The starting design was a 115-residue nanobody (VHH) set against a SpaA isopeptide-forming pilin-related protein from Prolixibacteraceae, where it lay across several strands and their neighbouring loops. All structures and outcomes here were computed, not measured, so every effect on binding is a prediction.

Target sequence: MKRFNLIAVLTLVLSIWSCTDEEYVKPAPQLQIAVISKYLTPIDGANVTLYNTENDLLMKTDPISTLQTDQAGQALFENLEEQRYFFYVEKDGLDNTSDVAATKNAIETGQRFEVVVKIATPIEY

Starting binder sequence: EVQLVESGGGLVQAGESLRLSCAASGSTSSIYMMGWYRQPPGKQREGVAAIYNNGIPVYAESVKGRFAISKANAKNTVYLQMNSLRPEDTAVYYCKVDTYYAAYWGQGTQVTVSS

A model of the two together, with the target as the first chain:
Amino acid sequence: MKRFNLIAVLTLVLSIWSCTDEEYVKPAPQLQIAVISKYLTPIDGANVTLYNTENDLLMKTDPISTLQTDQAGQALFENLEEQRYFFYVEKDGLDNTSDVAATKNAIETGQRFEVVVKIATPIEY
Amino acid sequence: EVQLVESGGGLVQAGESLRLSCAASGSTSSIYMMGWYRQPPGKQREGVAAIYNNGIPVYAESVKGRFAISKANAKNTVYLQMNSLRPEDTAVYYCKVDTYYAAYWGQGTQVTVSS
């Protein structure tokens, strides 16, 4: 008798909290980067490094994180902030210096922003 | 095990248009990208355009602004609209489907652009 009543009360309380929290929570921004060669072939195992600012990307300082692309050439960054992101992509001496290296605008809560990045022979200064 | 059926090739004059189509059938649930590749006479096969499962297209620089790739998701069919054709676009055009397990190629269709 007492054990059933305690279990029932705990179950009800947990159910109420779960429902309430789900109604008001949007997922943090996400950024999916797909990496492709100049020959339009997906690139598995490319290193994708995110930076907060263009200067940090240029100097390669204070990276946020690095992921490798999967067999479809894709990497997904989760739990991001609402801001622009800058990225360096490289594999086997190729990089994205000749292509896109940043989001156009700040990415938003509840959004998966998707970018396709081509890598090729690096551009030097 | 994906089967590809290509159509739409032919002989045209410079400045004209053609539309290629490629229908995929079989084990299509693992497709993540579909695209078009071409082999010019005496040259290696090169990428032309591809479209990701989410609808994002990519193009070779030589065809940007002239070619358009699109997809009919319900039919697993990809299209290549080729406008302002040039003699340099003459090639055998191949449909390619990329799955998480393997890549599949079509039989190729000839496109010939005369000046």

Residues were numbered sequentially along each chain, not by an antibody scheme. The binder's CDR2 covered the strands, with Tyr52, Asn54, Ile56 and Val58 spread over target Ala34, Glu114 and Val116, and the Tyr59 backbone hydrogen-bonded to target Lys118. In CDR1, Tyr32 rested on target Pro42 and Ala72, and Met33 on target Ile36 and Pro42. CDR3 reached target Ala72 through Tyr100. From the framework, Tyr37 lay against target Leu40 and bonded to its backbone, while Lys64 sat near the like charge of target Lys118.

The first mutant was p.Tyr32Ile/p.Ile56Asn/p.Tyr59Trp. It replaced the ring on target Pro42 and Ala72, the aliphatic side chain on target Glu114 and Val116, and the residue bonded to target Lys118. The binder's predicted grip was thereby greatly loosened. No reliable pose emerged, and the loss could not be assigned to any one swap. The starting design remained the incumbent, the best design so far and the basis for the next mutant.

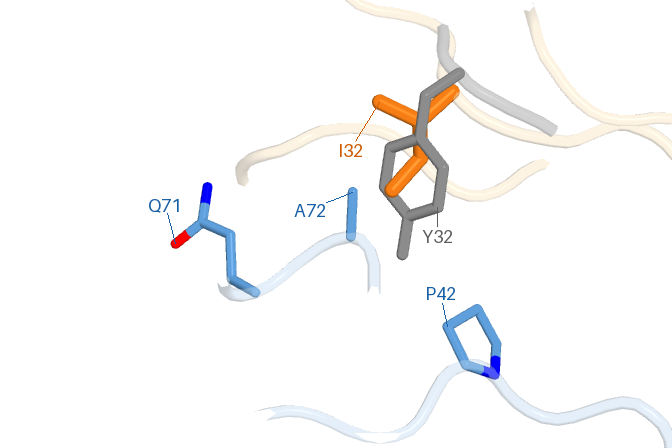
The p.Tyr32Ile swap overlaid on the earlier pose, with the old side chain gray, the new one orange, and target Pro42, Gln71 and Ala72 blue. Only one of the repeated predictions is pictured each time, with dashes for its possible hydrogen bonds; the text follows the consensus of the predictions, so the two can differ.

Next, p.Tyr32Arg changed only the ring on target Pro42 and Ala72. It seemed to diminish predicted affinity sharply, leaving the binder without a dependable placement. A flexible, charged arginine was probably a poor substitute for a flat ring on these small nonpolar residues.

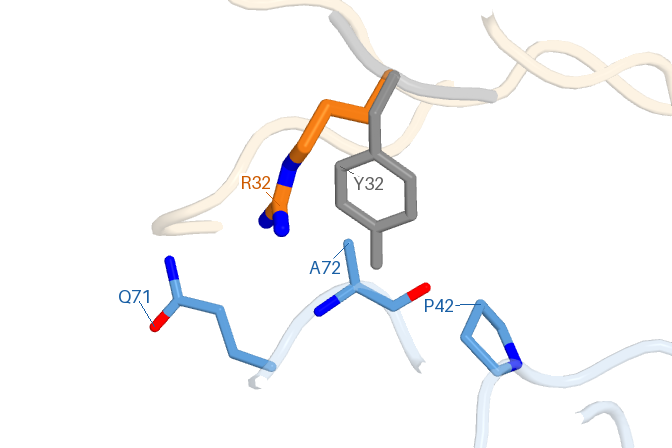
The p.Tyr32Arg swap overlaid on the earlier pose, beside target Pro42, Gln71 and Ala72.

With p.Tyr52Arg, which replaced the ring lying on target Ala34 and Val116, the modelled hold of the binder loosened greatly. No clear binding mode was found. The likely cost was that of bringing a charge onto a largely hydrophobic strand surface.

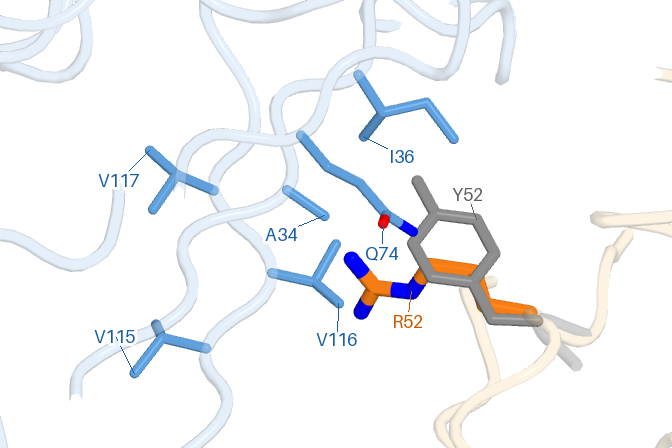
The p.Tyr52Arg swap overlaid on the earlier pose, near target Ala34, Ile36, Gln74 and Val116.

The mutant p.Tyr32Pro/p.Tyr59Arg/p.Tyr100Phe altered both tyrosines touching target Ala72 and the one bonded to target Lys118. Predicted binding after these swaps was far weaker, and the pose was uncertain. Proline removed the ring at position 32 and may have distorted CDR1, although its effect was not isolated.

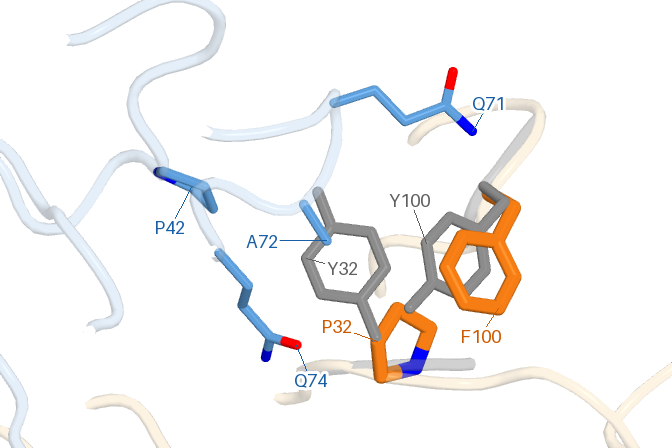
The p.Tyr32Pro/p.Tyr100Phe swaps overlaid on the earlier pose, with target Pro42, Gln71, Ala72 and Gln74.

The binder was then altered by p.Ser30Gly/p.Asp98Phe, at CDR1 and CDR3 positions that had made no lasting contact with the target. Its predicted grip was thereby tightened. Phe98 settled on target Pro42, while Gly30 stayed out of contact. Aromatic rings stack well on proline, which made Phe98 the plausible source of the gain, though neither swap was tested alone. Both passed into the new incumbent.

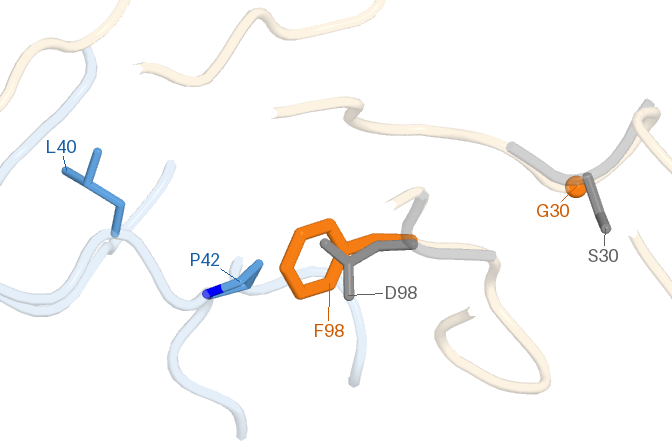
The p.Ser30Gly/p.Asp98Phe swaps, with target Leu40 and Pro42.

The swap p.Ala50Lys lengthened a CDR2 side chain that had only grazed target Leu40. It seemed to diminish computed affinity severely, and no trustworthy pose remained. There was probably too little room, and too little polarity, for a lysine beside this leucine.

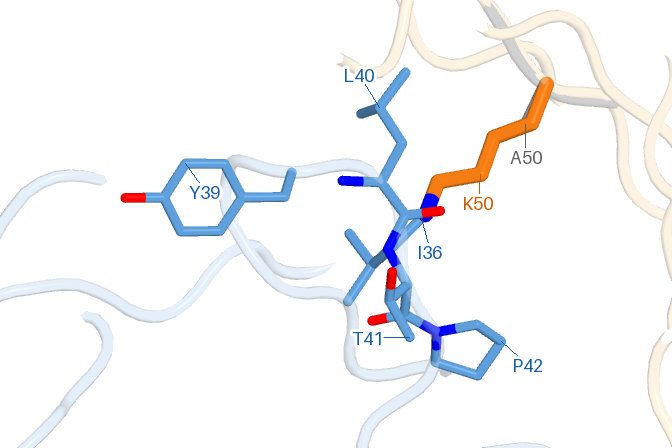
The p.Ala50Lys swap overlaid on the earlier pose, near target Ile36, Leu40 and Pro42.

With p.Asn54Ser, at a residue that had both leaned on and hydrogen-bonded to target Glu114, the predicted hold tightened. Serine kept the bond with a shorter side chain. Elsewhere, binder Tyr32 gained a hydrogen bond to the backbone of target Gln71, and binder Tyr52 bonded to the backbone of target Ala72 and met target Gln74. Binder Met33 lost contact with target Ile36. The smaller residue may have let the tyrosines seat more closely, and this mutant became the incumbent.

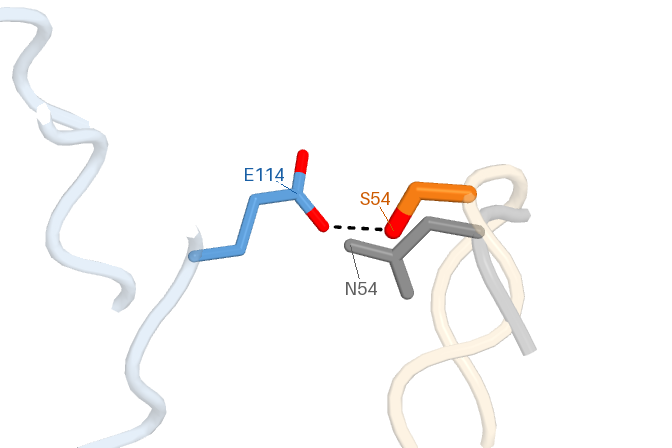
The p.Asn54Ser swap beside target Glu114.

In p.Tyr100Leu, the outgoing tyrosine had rested on target Ala72 and bonded through its backbone to target Gln71. Modelled binding after the swap was weaker. Leucine only brushed those two residues. Binder Tyr32 and Tyr52 lost their bonds to the target backbone, and target Ile36 exchanged its contact with binder Tyr52 for one with Met33. The tyrosine at position 100 thus appeared to steady contacts beyond its own.

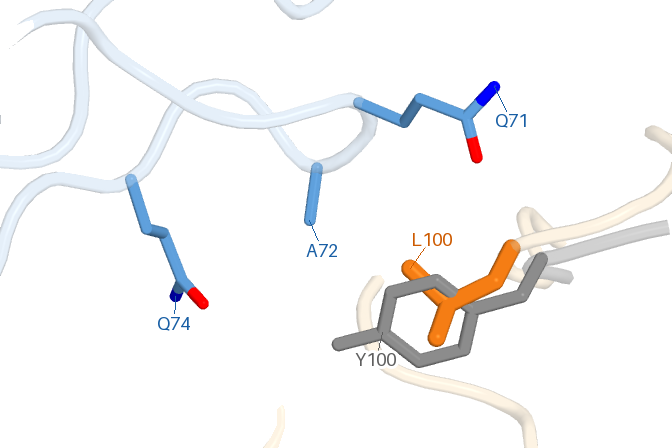
The p.Tyr100Leu swap, with target Gln71, Ala72 and Gln74.

The binder was next altered by p.Tyr32Met/p.Tyr101His. Its Tyr32 had covered target Pro42 and Ala72 and bonded to target Gln71, which its Tyr101 scarcely reached. The predicted grip was greatly loosened. Met32 retained the nonpolar contacts but not the bond, and His101 remained peripheral. Binder Tyr52 and Tyr100 also lost their hydrogen bonds, although Met33 gained contact with target Ile36 and Phe98 with target Thr41. Hydrophobic bulk alone seemed insufficient at position 32, but His101 may have shared the blame.

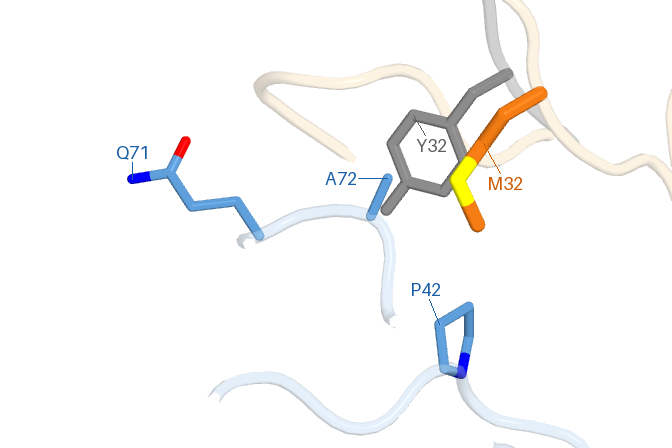
The p.Tyr32Met swap, with target Pro42, Gln71 and Ala72.

The pair p.Ser54Ile/p.Thr99Asn replaced the serine bonded to target Glu114 and a threonine in glancing contact with target Gln71. It seemed to diminish predicted affinity. Ile54 lay against the glutamate without bonding, Asn99 made no stable contact, and binder Val58 came off target Leu40. Placing a nonpolar group against a carboxylate that had lost its hydrogen-bond partner was one likely cost.

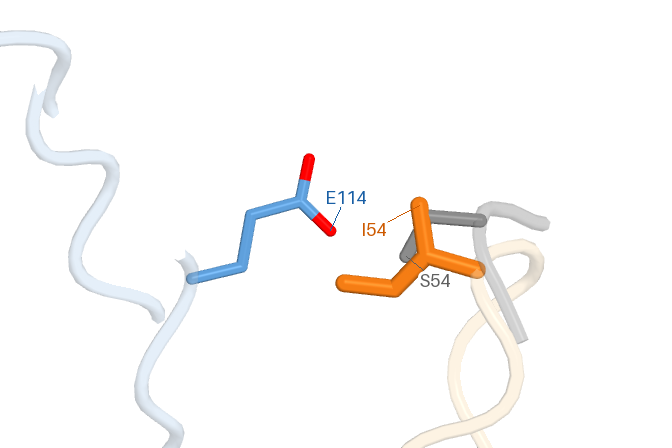
The p.Ser54Ile swap beside target Glu114.

With p.Tyr59Phe, at the residue whose backbone bonded to target Lys118, the computed hold was essentially unchanged. Phe59 made the same bond, as expected for an interaction that did not involve the side-chain hydroxyl. The swap was not carried forward.

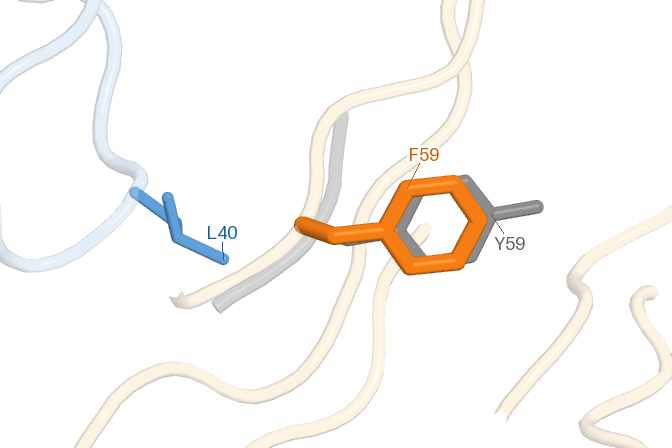
The p.Tyr59Phe swap near target Leu40.

The mutant p.Tyr52Asn replaced a tyrosine that by now spanned target Ala34, Ile36, Gln74 and Val116 and bonded to the backbone of target Ala72. Predicted binding after this swap was much weaker. The binder shifted, and Asn52 merely skimmed target Glu114 and Val116. Like the earlier arginine, the small amide apparently could not replace a broad ring on these strands.

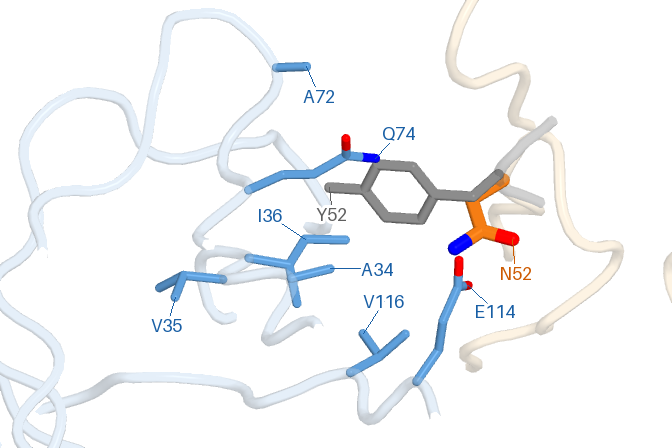
The p.Tyr52Asn swap among target Ala34, Ile36, Ala72, Gln74, Glu114 and Val116.

The binder was then altered by p.Tyr32Phe/p.Tyr52Phe/p.Tyr59Leu, at the tyrosines bonded to target Gln71, Ala72 and Lys118, respectively. Its predicted grip was kept about as it was. Those bonds disappeared, but the phenylalanines preserved most of the packing. Leu59 lightly touched target Leu40, and binder Val58 gained contact with target Ile36. The rings at positions 32 and 52 therefore seemed to matter more than their hydroxyls. The incumbent was retained.

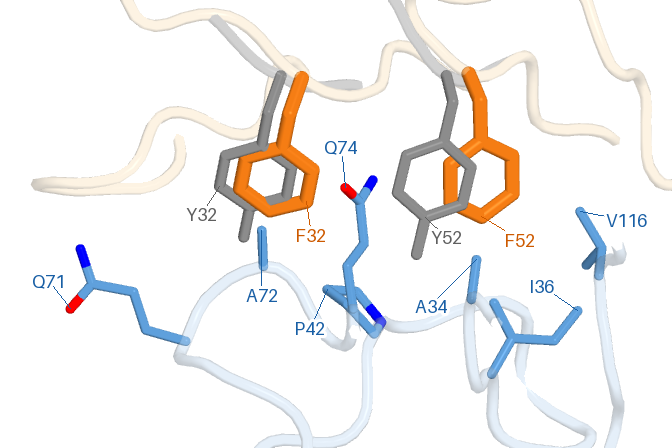
The p.Tyr32Phe/p.Tyr52Phe swaps, with target Ala34, Ile36, Pro42, Gln71, Ala72 and Val116.

In p.Ile56Ala/p.Thr99Ser/p.Ala103Asp, the isoleucine had lain on target Glu114 and Val116, the threonine had grazed target Gln71, and the alanine had had no steady partner. The combination seemed to enhance predicted affinity. Ala56 and Ser99 touched the target only faintly, and Asp103 made no lasting contact. Binder Phe98 extended onto target Thr41, while binder Tyr52 left target Val116. Less bulk at position 56 may have eased the fit, but the contacts did not clearly explain the gain. All three swaps entered the incumbent.

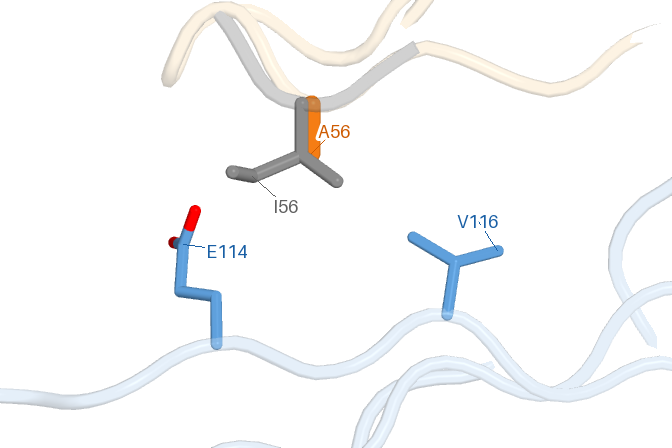
The p.Ile56Ala swap, with target Glu114 and Val116.

The pair p.Tyr32Phe/p.Tyr52Phe removed from this incumbent the hydroxyls bonded to the backbone of target Gln71 and Ala72. With these swaps, the modelled hold loosened. Phe32 stayed on target Pro42 and Ala72, whereas Phe52 lay on target Ala34 and Val116, giving up target Ile36 and Gln74. The lost bonds appeared to be of some value here. The earlier neutral result had involved both another background and p.Tyr59Leu, so either could have accounted for the difference.

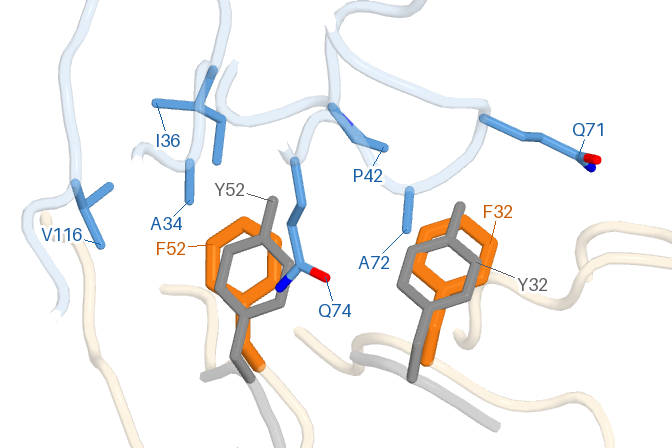
The p.Tyr32Phe/p.Tyr52Phe swaps among target Ala34, Ile36, Pro42, Gln71, Ala72 and Gln74.

The mutant p.Asn53Ser/p.Pro57Lys/p.Tyr100Pro changed an asparagine with no regular contact, a proline just reaching target Val116, and the tyrosine on target Gln71 and Ala72. Binding afterwards was predicted to be weaker. Pro100 was still modelled with a backbone bond to target Gln71 but lacked the tyrosine's packing, and binder Tyr32 slipped off target Pro42. This fitted a supporting role for Tyr100, without excluding effects from the CDR2 swaps.

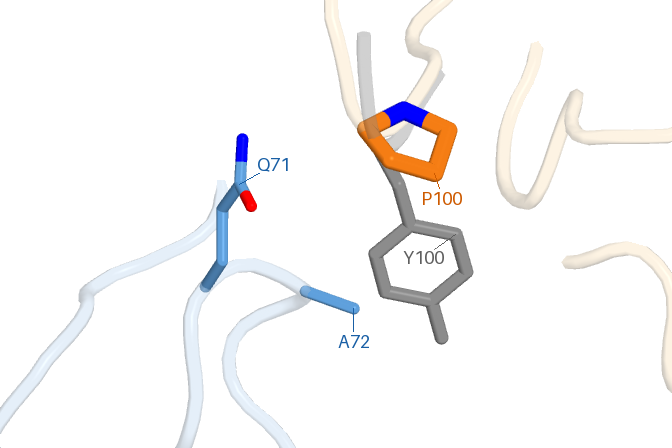
The p.Tyr100Pro swap beside target Gln71 and Ala72.

The binder was next altered by p.Met33Trp/p.Ala50Met/p.Pro57Leu. The methionine had sat on target Ile36 and Pro42, while the alanine and proline had brushed target Leu40 and Val116, respectively. The predicted grip was greatly loosened, and no convincing pose was obtained. Larger side chains at positions 33 and 50 may have crowded the target loop, although no swap was isolated.

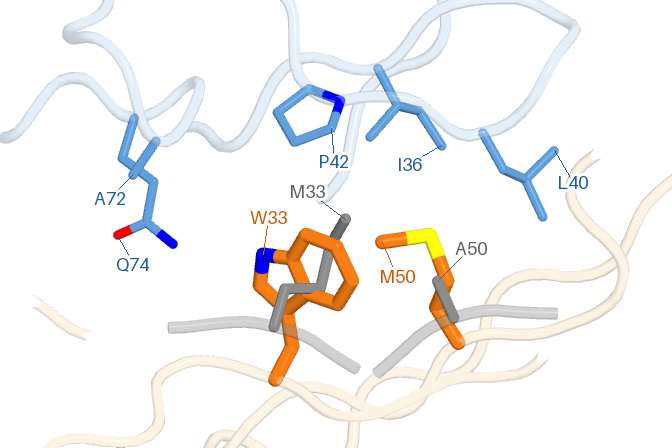
The p.Met33Trp/p.Ala50Met swaps, with target Ile36, Leu40 and Pro42.

The mutant p.Tyr52Asn/p.Phe98Leu/p.Tyr100Phe changed the rings lying on the target's strands, on its Thr41 and Pro42, and on its Gln71 and Ala72. It seemed to diminish computed affinity steeply, leaving the pose unresolved. Because p.Tyr52Asn had been very damaging alone, it could have explained the loss, and little could be inferred about the other two swaps.

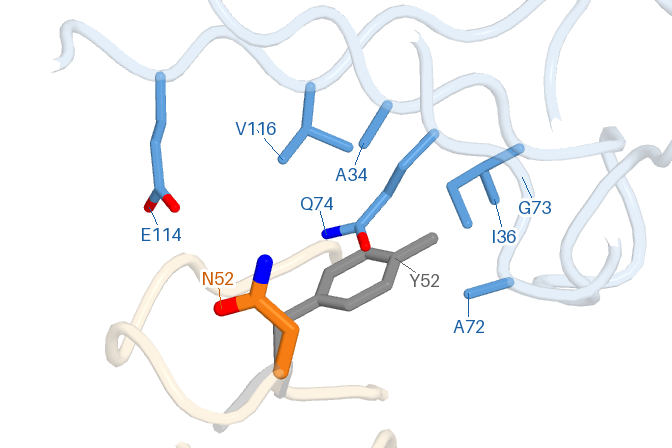
The p.Tyr52Asn swap overlaid on the earlier pose, near target Ala34, Ile36, Ala72 and Gln74.

With p.Tyr32Pro/p.Tyr100Leu, which replaced both tyrosines engaging target Gln71 and Ala72, the predicted hold loosened greatly. The binder could not be placed with confidence. Removing both rings probably left that target loop with little support, in keeping with the single swaps at each position.

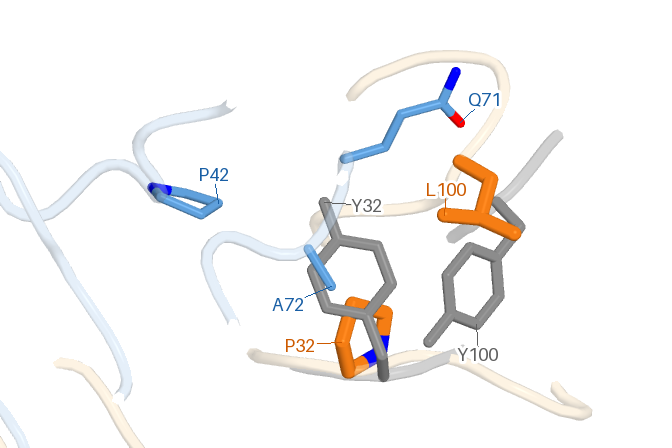
The p.Tyr32Pro/p.Tyr100Leu swaps overlaid on the earlier pose, with target Pro42, Gln71 and Ala72.

The best design overall was therefore the incumbent carrying p.Ser30Gly/p.Asn54Ser/p.Ile56Ala/p.Asp98Phe/p.Thr99Ser/p.Ala103Asp. It was predicted to bind far better than the starting design, and its interface was modelled with confidence.

Final binder sequence: EVQLVESGGGLVQAGESLRLSCAASGSTSGIYMMGWYRQPPGKQREGVAAIYNSGAPVYAESVKGRFAISKANAKNTVYLQMNSLRPEDTAVYYCKVFSYYADYWGQGTQVTVSS

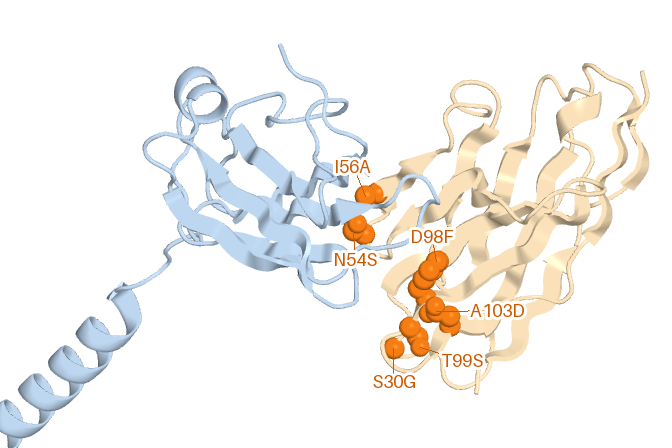
The whole final complex, with the target pale blue, the binder pale orange, and side chains that differ from the start as orange spheres.

Taken together, the predictions favored a binder that laid aromatic rings on this target's nonpolar side chains and hydrogen-bonded to its loop backbone. Binder Tyr32, on target Pro42 and Ala72, and binder Tyr52, on target Ala34, Ile36 and Gln74, were central. Phenylalanine at both was tolerated in one setting but not another, making tyrosine the safer choice. In CDR3, the favored residues were Tyr100, against target Gln71 and Ala72, and Phe98, against target Thr41 and Pro42, though the latter was never tested alone.

Around these rings, the predictions favored a small hydrogen-bond donor at binder position 54, facing target Glu114, and alanine at position 50. Position 56 needed no large side chain, and position 59 bonded to target Lys118 through its backbone and could spare its hydroxyl. The remaining interface came from binder Met33 on target Ile36 and Pro42, binder Tyr37 on target Leu40, and binder Val58 on target Val116 and Lys118. The predictions disfavored charged or other nonaromatic residues at positions 32 and 52, loss of the aromatic ring at 100, and lysine at 50. On the weaker evidence of combined swaps, they also disfavored added bulk at 33 and 50 and a nonpolar residue at 54.